# Editing a minibinder against a MarR family regulator

The starting design is a helical minibinder of 69 residues, set against a MarR family EPS-associated transcriptional regulator from Rhodoferax antarcticus.

Target: MNQPQLSPLHEETHLKVLRLLEGNPRLSQREVSEALGVSLGKTNFCFKALVDKGLIKVQSFRKSQNKLAYAYLLTPVGIAEKSALTARFLKRKMVEYEHLQAEIAVLQLEVSGEPASEKP

Starting design: SEEDERRSLFYQSLGSLFLDEAEEAAAERGGPLTEAEKKAFHLRFQREFGYSAEQAEELYPEYLEFLAQ

In silico complex, binder last:
Amino acid sequence: MNQPQLSPLHEETHLKVLRLLEGNPRLSQREVSEALGVSLGKTNFCFKALVDKGLIKVQSFRKSQNKLAYAYLLTPVGIAEKSALTARFLKRKMVEYEHLQAEIAVLQLEVSGEPASEKP
Amino acid sequence: SEEDERRSLFYQSLGSLFLDEAEEAAAERGGPLTEAEKKAFHLRFQREFGYSAEQAEELYPEYLEFLAQ
Repeated sequence: MNQPQLSPLHEETHLKVLRLLEGNPRLSQREVSEALGVSLGKTNFCFKALVDKGLIKVQSFRKSQNKLAYAYLLTPVGIAEKSALTARFLKRKMVEYEHLQAEIAVLQLEVSGEPASEKP
Repeated sequence: SEEDERRSLFYQSLGSLFLDEAEEAAAERGGPLTEAEKKAFHLRFQREFGYSAEQAEELYPEYLEFLAQ
């Protein structure tokens, strides 16, 4: 059964979350939300999706004598998916870069052809 | 089961998240939330995140435990 295609923005958010958690699994959802500039609700939606897919798992740890905190650990499947997302995201960004370079070259020619250099 | 444990731990992490958000809201309002306000905040917050009424009710006792610390 085919899943609905994730938007490029959703895939980008998934990758960024996986990167942050790989670097520090003890980041809270609020800290991830702030790091990415994404709303807390959207961050939670992403975390829930990653847990539901088995890409991350939750682990509790003691923050203080009477307070637990939670870590979000990448699973082996999550590490593999992060690599796959990285490759797809890189390929998409390289295409965007090539298009941007072409646009800049056109604009540069227009600017250099616009000066009143033909006037004495 | 492992799946039940994973789901339970995620819900516990949500309780901690909701507590942090409620504490920030109380600070912005200049004082502690009443019990009725805590329940309303908890339900509104979970609806904004798209959790069902059953999931929200499951999480509310854990939320109260965090607030009672």

The binder's first helix supplies most of the interface. Its Leu9 and Phe10 lie against target Val58, with Phe10 also reaching Phe47, Lys48 and Val51. Binder Gln12, Ser13 and Ser16 gather around target Tyr70, and Leu17, Glu21 and Glu24 meet the target's Gln29, Arg30 and Leu40 patch. Binder Phe49, in the second helix, and Tyr51, in the following loop, both contact target Asn44.

All structures and changes in binding here are computed predictions, not measurements.

## Round 1

The binder receives Arg6→Glu, Gln12→Gly, Arg29→Gln and Phe49→Arg, and comes out behind the start in the prediction. The variant cannot be placed reliably on the target. Glycine removes the side chain that met target Tyr70, and arginine replaces a ring lying against Leu40, Gly41 and Asn44, but no single edit can be blamed.

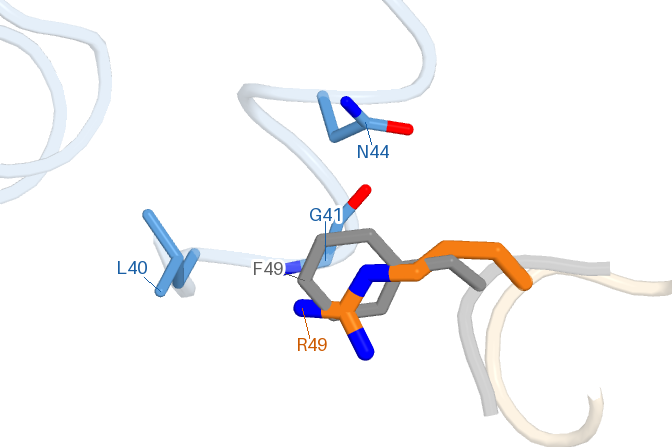
Phe49→Arg overlaid on the earlier pose, with the old side chain gray, the new one orange, and target Leu40, Gly41 and Asn44 blue. Only one of the repeated predictions is pictured each time, with dashes for its possible hydrogen bonds; only those that persist from model to model count as bonds in the text.

## Round 2

With Phe10→Ser, Leu14→Pro, Tyr51→Val and Gln69→Asp, the modelled interface deteriorates. No dependable arrangement emerges. Serine is probably too small to cover target Phe47 and Val51, proline may disrupt the first helix, and valine lacks the hydroxyl that Tyr51 offered to target Asn44.

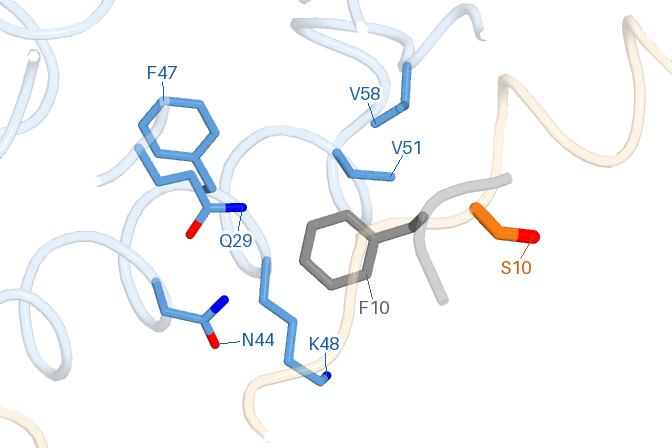
Phe10→Ser beside target Phe47, Lys48, Val51 and Val58.

## Round 3

Phe49→Arg alone is expected to hurt. The ring rested against target Leu40, Gly41 and Asn44, whereas the arginine variant has no clear placement. With its present neighbors, position 49 may be unable to make up for trading aromatic packing for a flexible, charged chain.

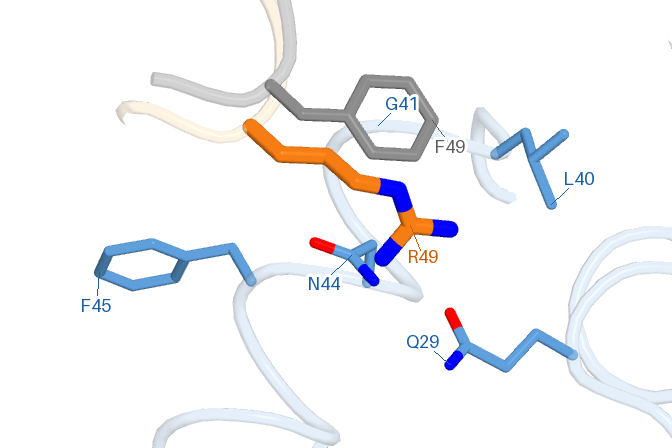
Phe49→Arg on the earlier pose, near target Leu40, Gly41 and Asn44.

## Round 4

Ser13→Ala, Glu21→Pro, Phe49→Trp and Gln69→Glu together come out behind in the prediction. The new contacts are uncertain. Alanine cannot keep serine's hydrogen bond to target Tyr72, proline may bend the first helix beside target Leu40, and tryptophan may crowd the surface around Gly41.

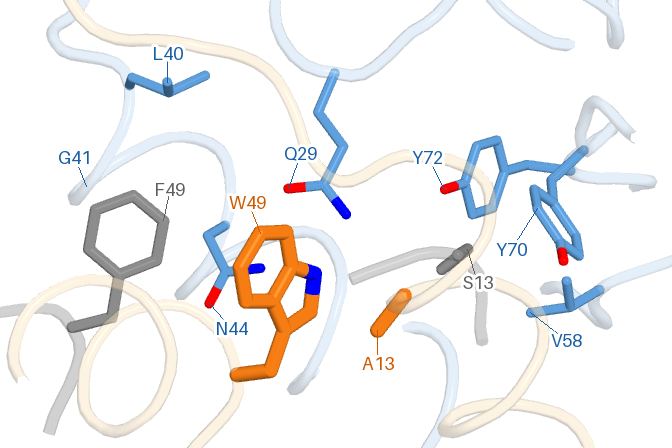
Phe49→Trp and Ser13→Ala on the earlier pose, with target Leu40, Asn44, Tyr70 and Tyr72.

## Round 5

The first helix takes Leu9→Tyr, Ser13→Val, Glu21→Tyr and Glu24→Gln, and the modelled interface deteriorates. The binder's position is left unresolved. Plausible costs are the loss of Ser13's hydrogen bond to target Tyr72 and of the charge that paired Glu24 with target Arg30.

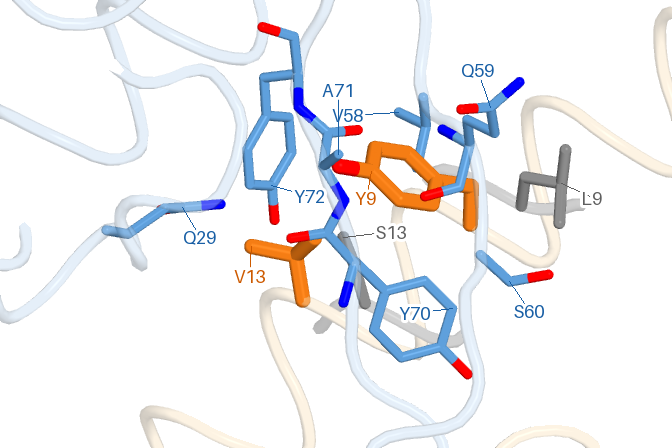
Ser13→Val and Leu9→Tyr on the earlier pose, with target Val58, Tyr70 and Tyr72.

## Round 6

Combining Gln12→Glu, Glu24→Asn, Phe49→Leu and Tyr51→Trp is expected to hurt. The set removes a salt bridge to target Arg30 and reshapes both aromatic residues beside target Asn44. Either could matter, but there is no trustworthy structure to show what replaces those contacts.

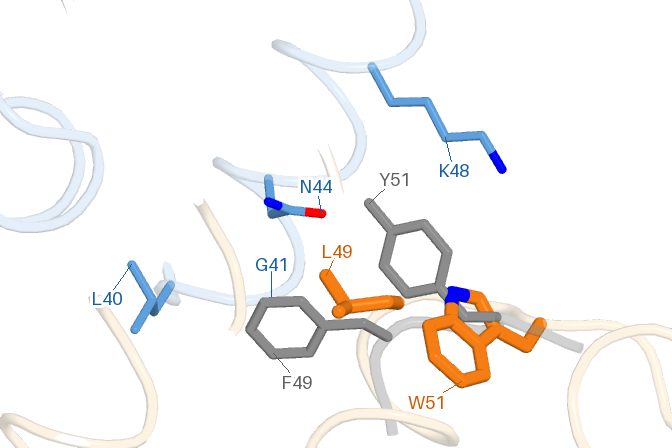
Phe49→Leu and Tyr51→Trp near target Leu40, Gly41, Asn44 and Lys48.

## Round 7

Leu9→Phe, Phe10→His, Leu14→Ser and Tyr51→Arg leave the design behind in the prediction. It finds no convincing fit. Leu9 and Phe10 covered a largely hydrophobic patch around target Val58, which the more polar histidine may suit poorly, though the other edits could contribute as much.

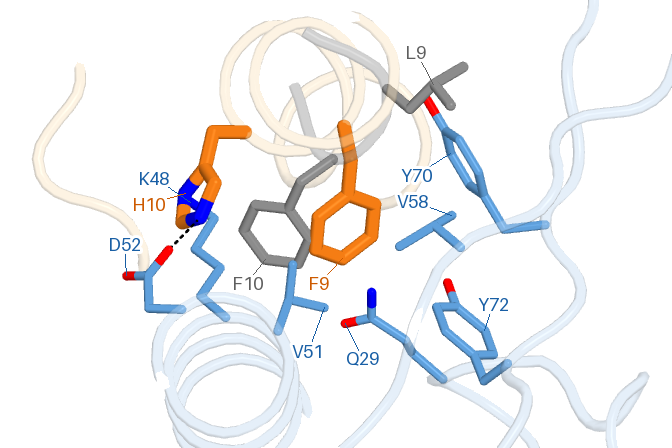
Leu9→Phe and Phe10→His with target Lys48, Val51 and Val58.

## Round 8

With Gln12→Asn, Leu17→Glu, Glu65→Arg and Phe66→Leu, the modelled interface improves greatly. All four edits are carried forward in the new running best.

Leu17 lay against target Gln29 and Leu40. Glu17 instead sits against Ser28 and Gln29 and hydrogen-bonds to the backbone of Gln29 and Arg30. Backbone NH groups at the start of a helix often lack partners, and a carboxylate suits them well. Elsewhere, binder Glu21 gains contact with target Arg30, and binder Glu48 gains a salt bridge to Arg30 and packing against Leu40. Binder Phe49 loses contact with target Gly41.

Asn12 meets target Tyr70 as glutamine did, and positions 65 and 66, in the third helix, make no lasting target contact before or after. Glu17 is therefore the likeliest contributor, although it is not tested alone.

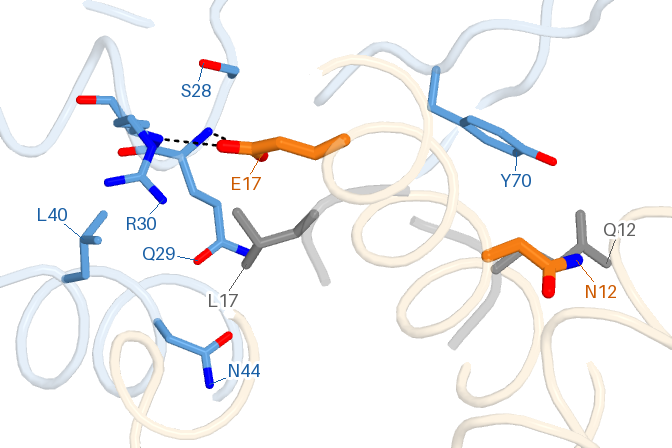
Leu17→Glu and Gln12→Asn with target Ser28, Gln29, Arg30 and Tyr70.

## Round 9

Ser16→Asn, Glu17→Gln, Glu48→Asp and Phe49→Asn come out far behind the running best in the prediction. No reliable complex is obtained. Neutral Gln17 may hold the target backbone less well, the shorter Asp48 may not reach target Arg30, and Asn49 offers less surface to target Leu40.

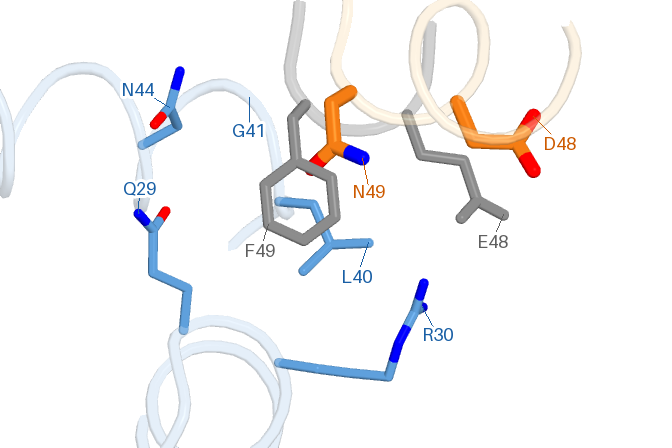
Phe49→Asn and Glu48→Asp on the earlier pose, with target Arg30, Leu40 and Asn44.

## Round 10

The single edit Leu14→Phe is expected to hurt badly. Leucine only grazes target Gln29 and Asn44, yet with phenylalanine the binder's placement becomes uncertain. Such light contacts do not explain the loss; leucine's particular shape may help seat the first helix.

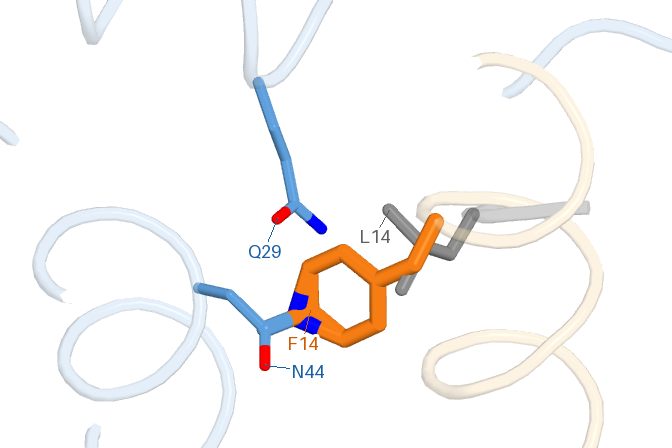
Leu14→Phe beside target Gln29 and Asn44.

## Round 11

After Arg6→Val, the modelled interface deteriorates sharply. In the running best, Arg6 leans on target Val51, while the variant has no well-defined position. Valine may be too short to keep that contact, and its branching near the backbone is less favorable in a helix.

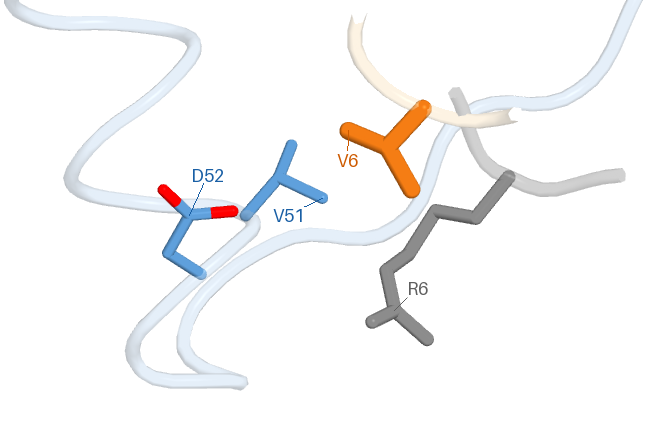
Arg6→Val near target Val51 and Asp52.

## Round 12

The edits are Phe10→Tyr, Glu17→Ser, Glu48→Asp and Leu67→Ala, and the prediction puts them far behind. The new contacts cannot be established. Tyrosine adds a hydroxyl near target Phe47, while the other three edits shorten side chains that reached the target's Gln29, Arg30 and Tyr70. Several contacts may weaken at once.

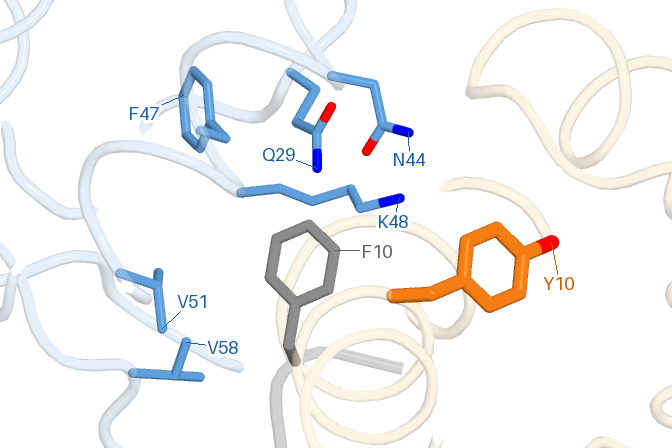
Phe10→Tyr on the earlier pose, with target Phe47, Lys48 and Val58.

## Round 13

Phe49→Arg, now made on the design from round 8, comes out ahead in the prediction and joins the running best. Like phenylalanine, arginine lies against target Leu40 and Asn44 and keeps a backbone hydrogen bond to Asn44. It gives up contact with target Gln29 and brings a positive charge close to Arg30, so the contacts do not explain the gain.

The same edit was expected to hurt in round 3. Perhaps binder Glu17, Glu21 and Glu48, now gathered around target Arg30, offset the added charge. An edit's value can depend on the design that receives it.

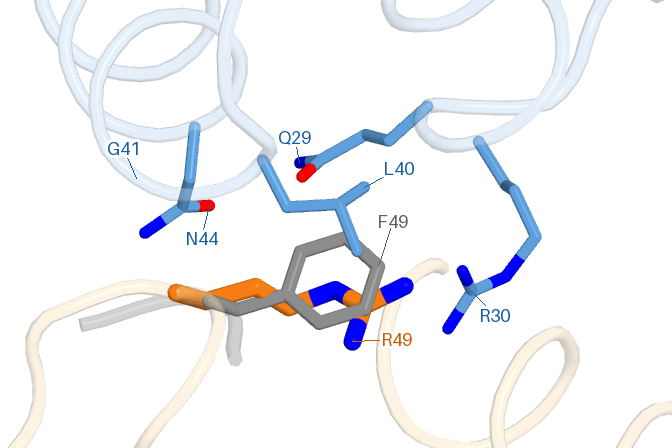
Phe49→Arg with target Gln29, Arg30, Leu40 and Asn44.

## Round 14

Under Phe10→Ala, Leu14→Ala, Glu48→Asp and Arg49→Met, the modelled interface deteriorates severely. How the variant would sit is unclear. The alanines remove the ring that met target Phe47 and Lys48 and trim the first helix's hydrophobic bulk, while the other edits may disturb the charges around target Arg30.

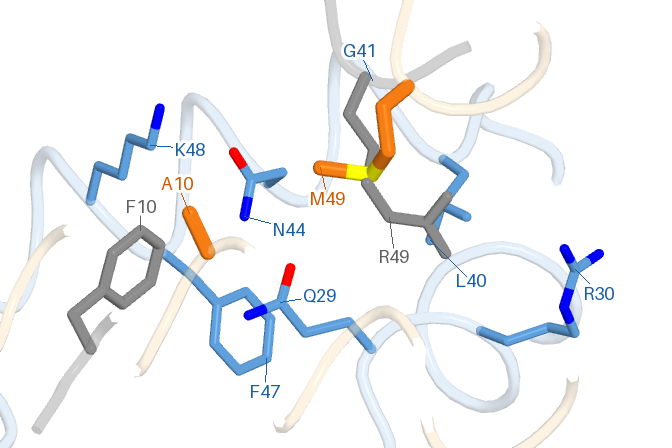
Arg49→Met and Phe10→Ala with target Arg30, Leu40, Phe47 and Lys48.

## Round 15

Glu21→Asp comes out about level in the prediction, and the running best keeps glutamate. Aspartate loses the packing against target Arg30 but retains the salt bridge, suggesting that charge matters more than length here.

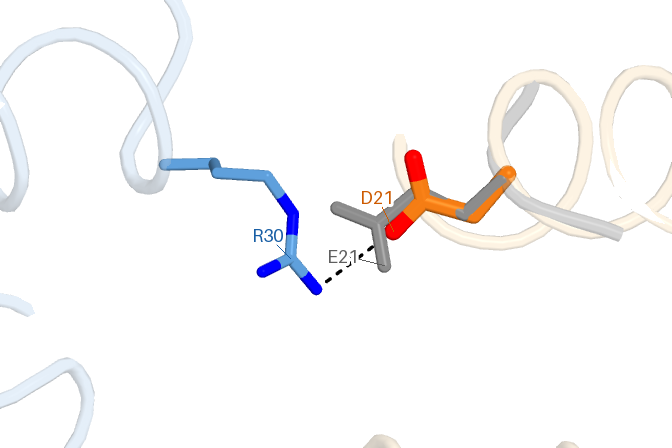
Glu21→Asp beside target Arg30.

## Round 16

Leu14→Val is expected to hurt greatly. Leucine's light touch on target Gln29 and Asn44 disappears, and binder Arg49 loses its backbone hydrogen bond to Asn44. Since both a larger and a smaller hydrophobic residue fare poorly, Leu14 probably provides a close fit that keeps neighboring contacts aligned.

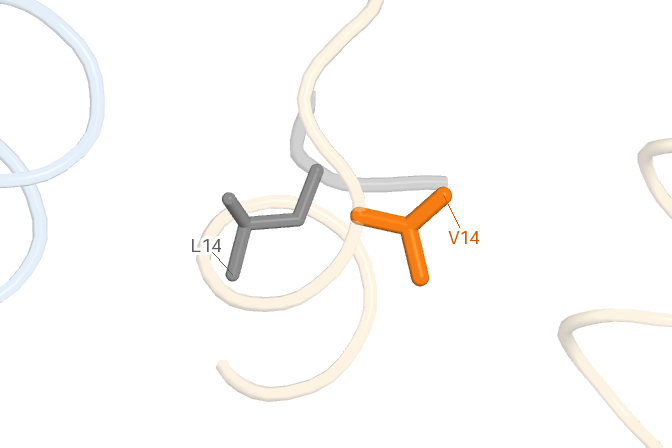
Leu14→Val, with the old binder laid onto the new pose.

## What this target wants

The best design overall comes from round 13 and is far ahead of the start in the prediction. It carries Gln12→Asn, Leu17→Glu, Phe49→Arg, Glu65→Arg and Phe66→Leu, and its interface is modelled with confidence.

Final design: SEEDERRSLFYNSLGSEFLDEAEEAAAERGGPLTEAEKKAFHLRFQRERGYSAEQAEELYPEYLRLLAQ

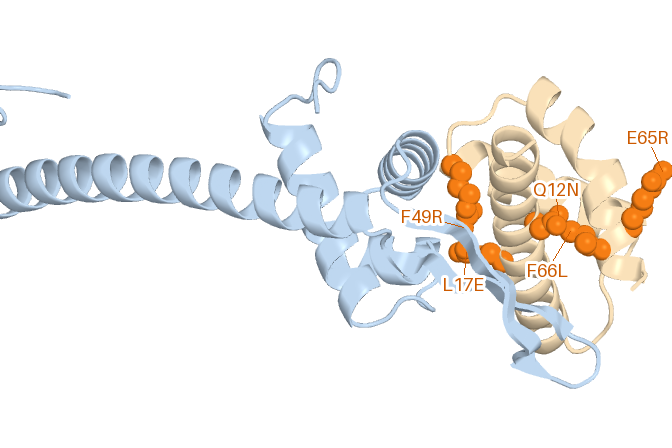
The final complex, with the target pale blue, the binder pale orange, and side chains that differ from the start as orange spheres.

The predictions favor acidic binder residues around target Arg30: Glu17 for backbone hydrogen bonds, Glu48 for a salt bridge, and either glutamate or aspartate at position 21. In that setting they prefer arginine to phenylalanine at position 49, against target Leu40 and Asn44, with binder Tyr51 also hydrogen-bonding to Asn44.

Along the first helix, the favored design keeps hydrophobic Leu9 on target Val58 and Phe10 on target Phe47 and Lys48. Its small polar Asn12, Ser13 and Ser16 surround target Tyr70, with Ser13 hydrogen-bonding to Tyr72, and its Asp20 and Glu23 pair with target Lys67.

The clearest edits to avoid are Leu14→Phe, Leu14→Val and Arg6→Val, each expected to hurt greatly on its own despite modest direct contact. Helix prolines, replacements of Phe10 and Glu48→Asp also look unfavorable, though they appear only alongside other edits.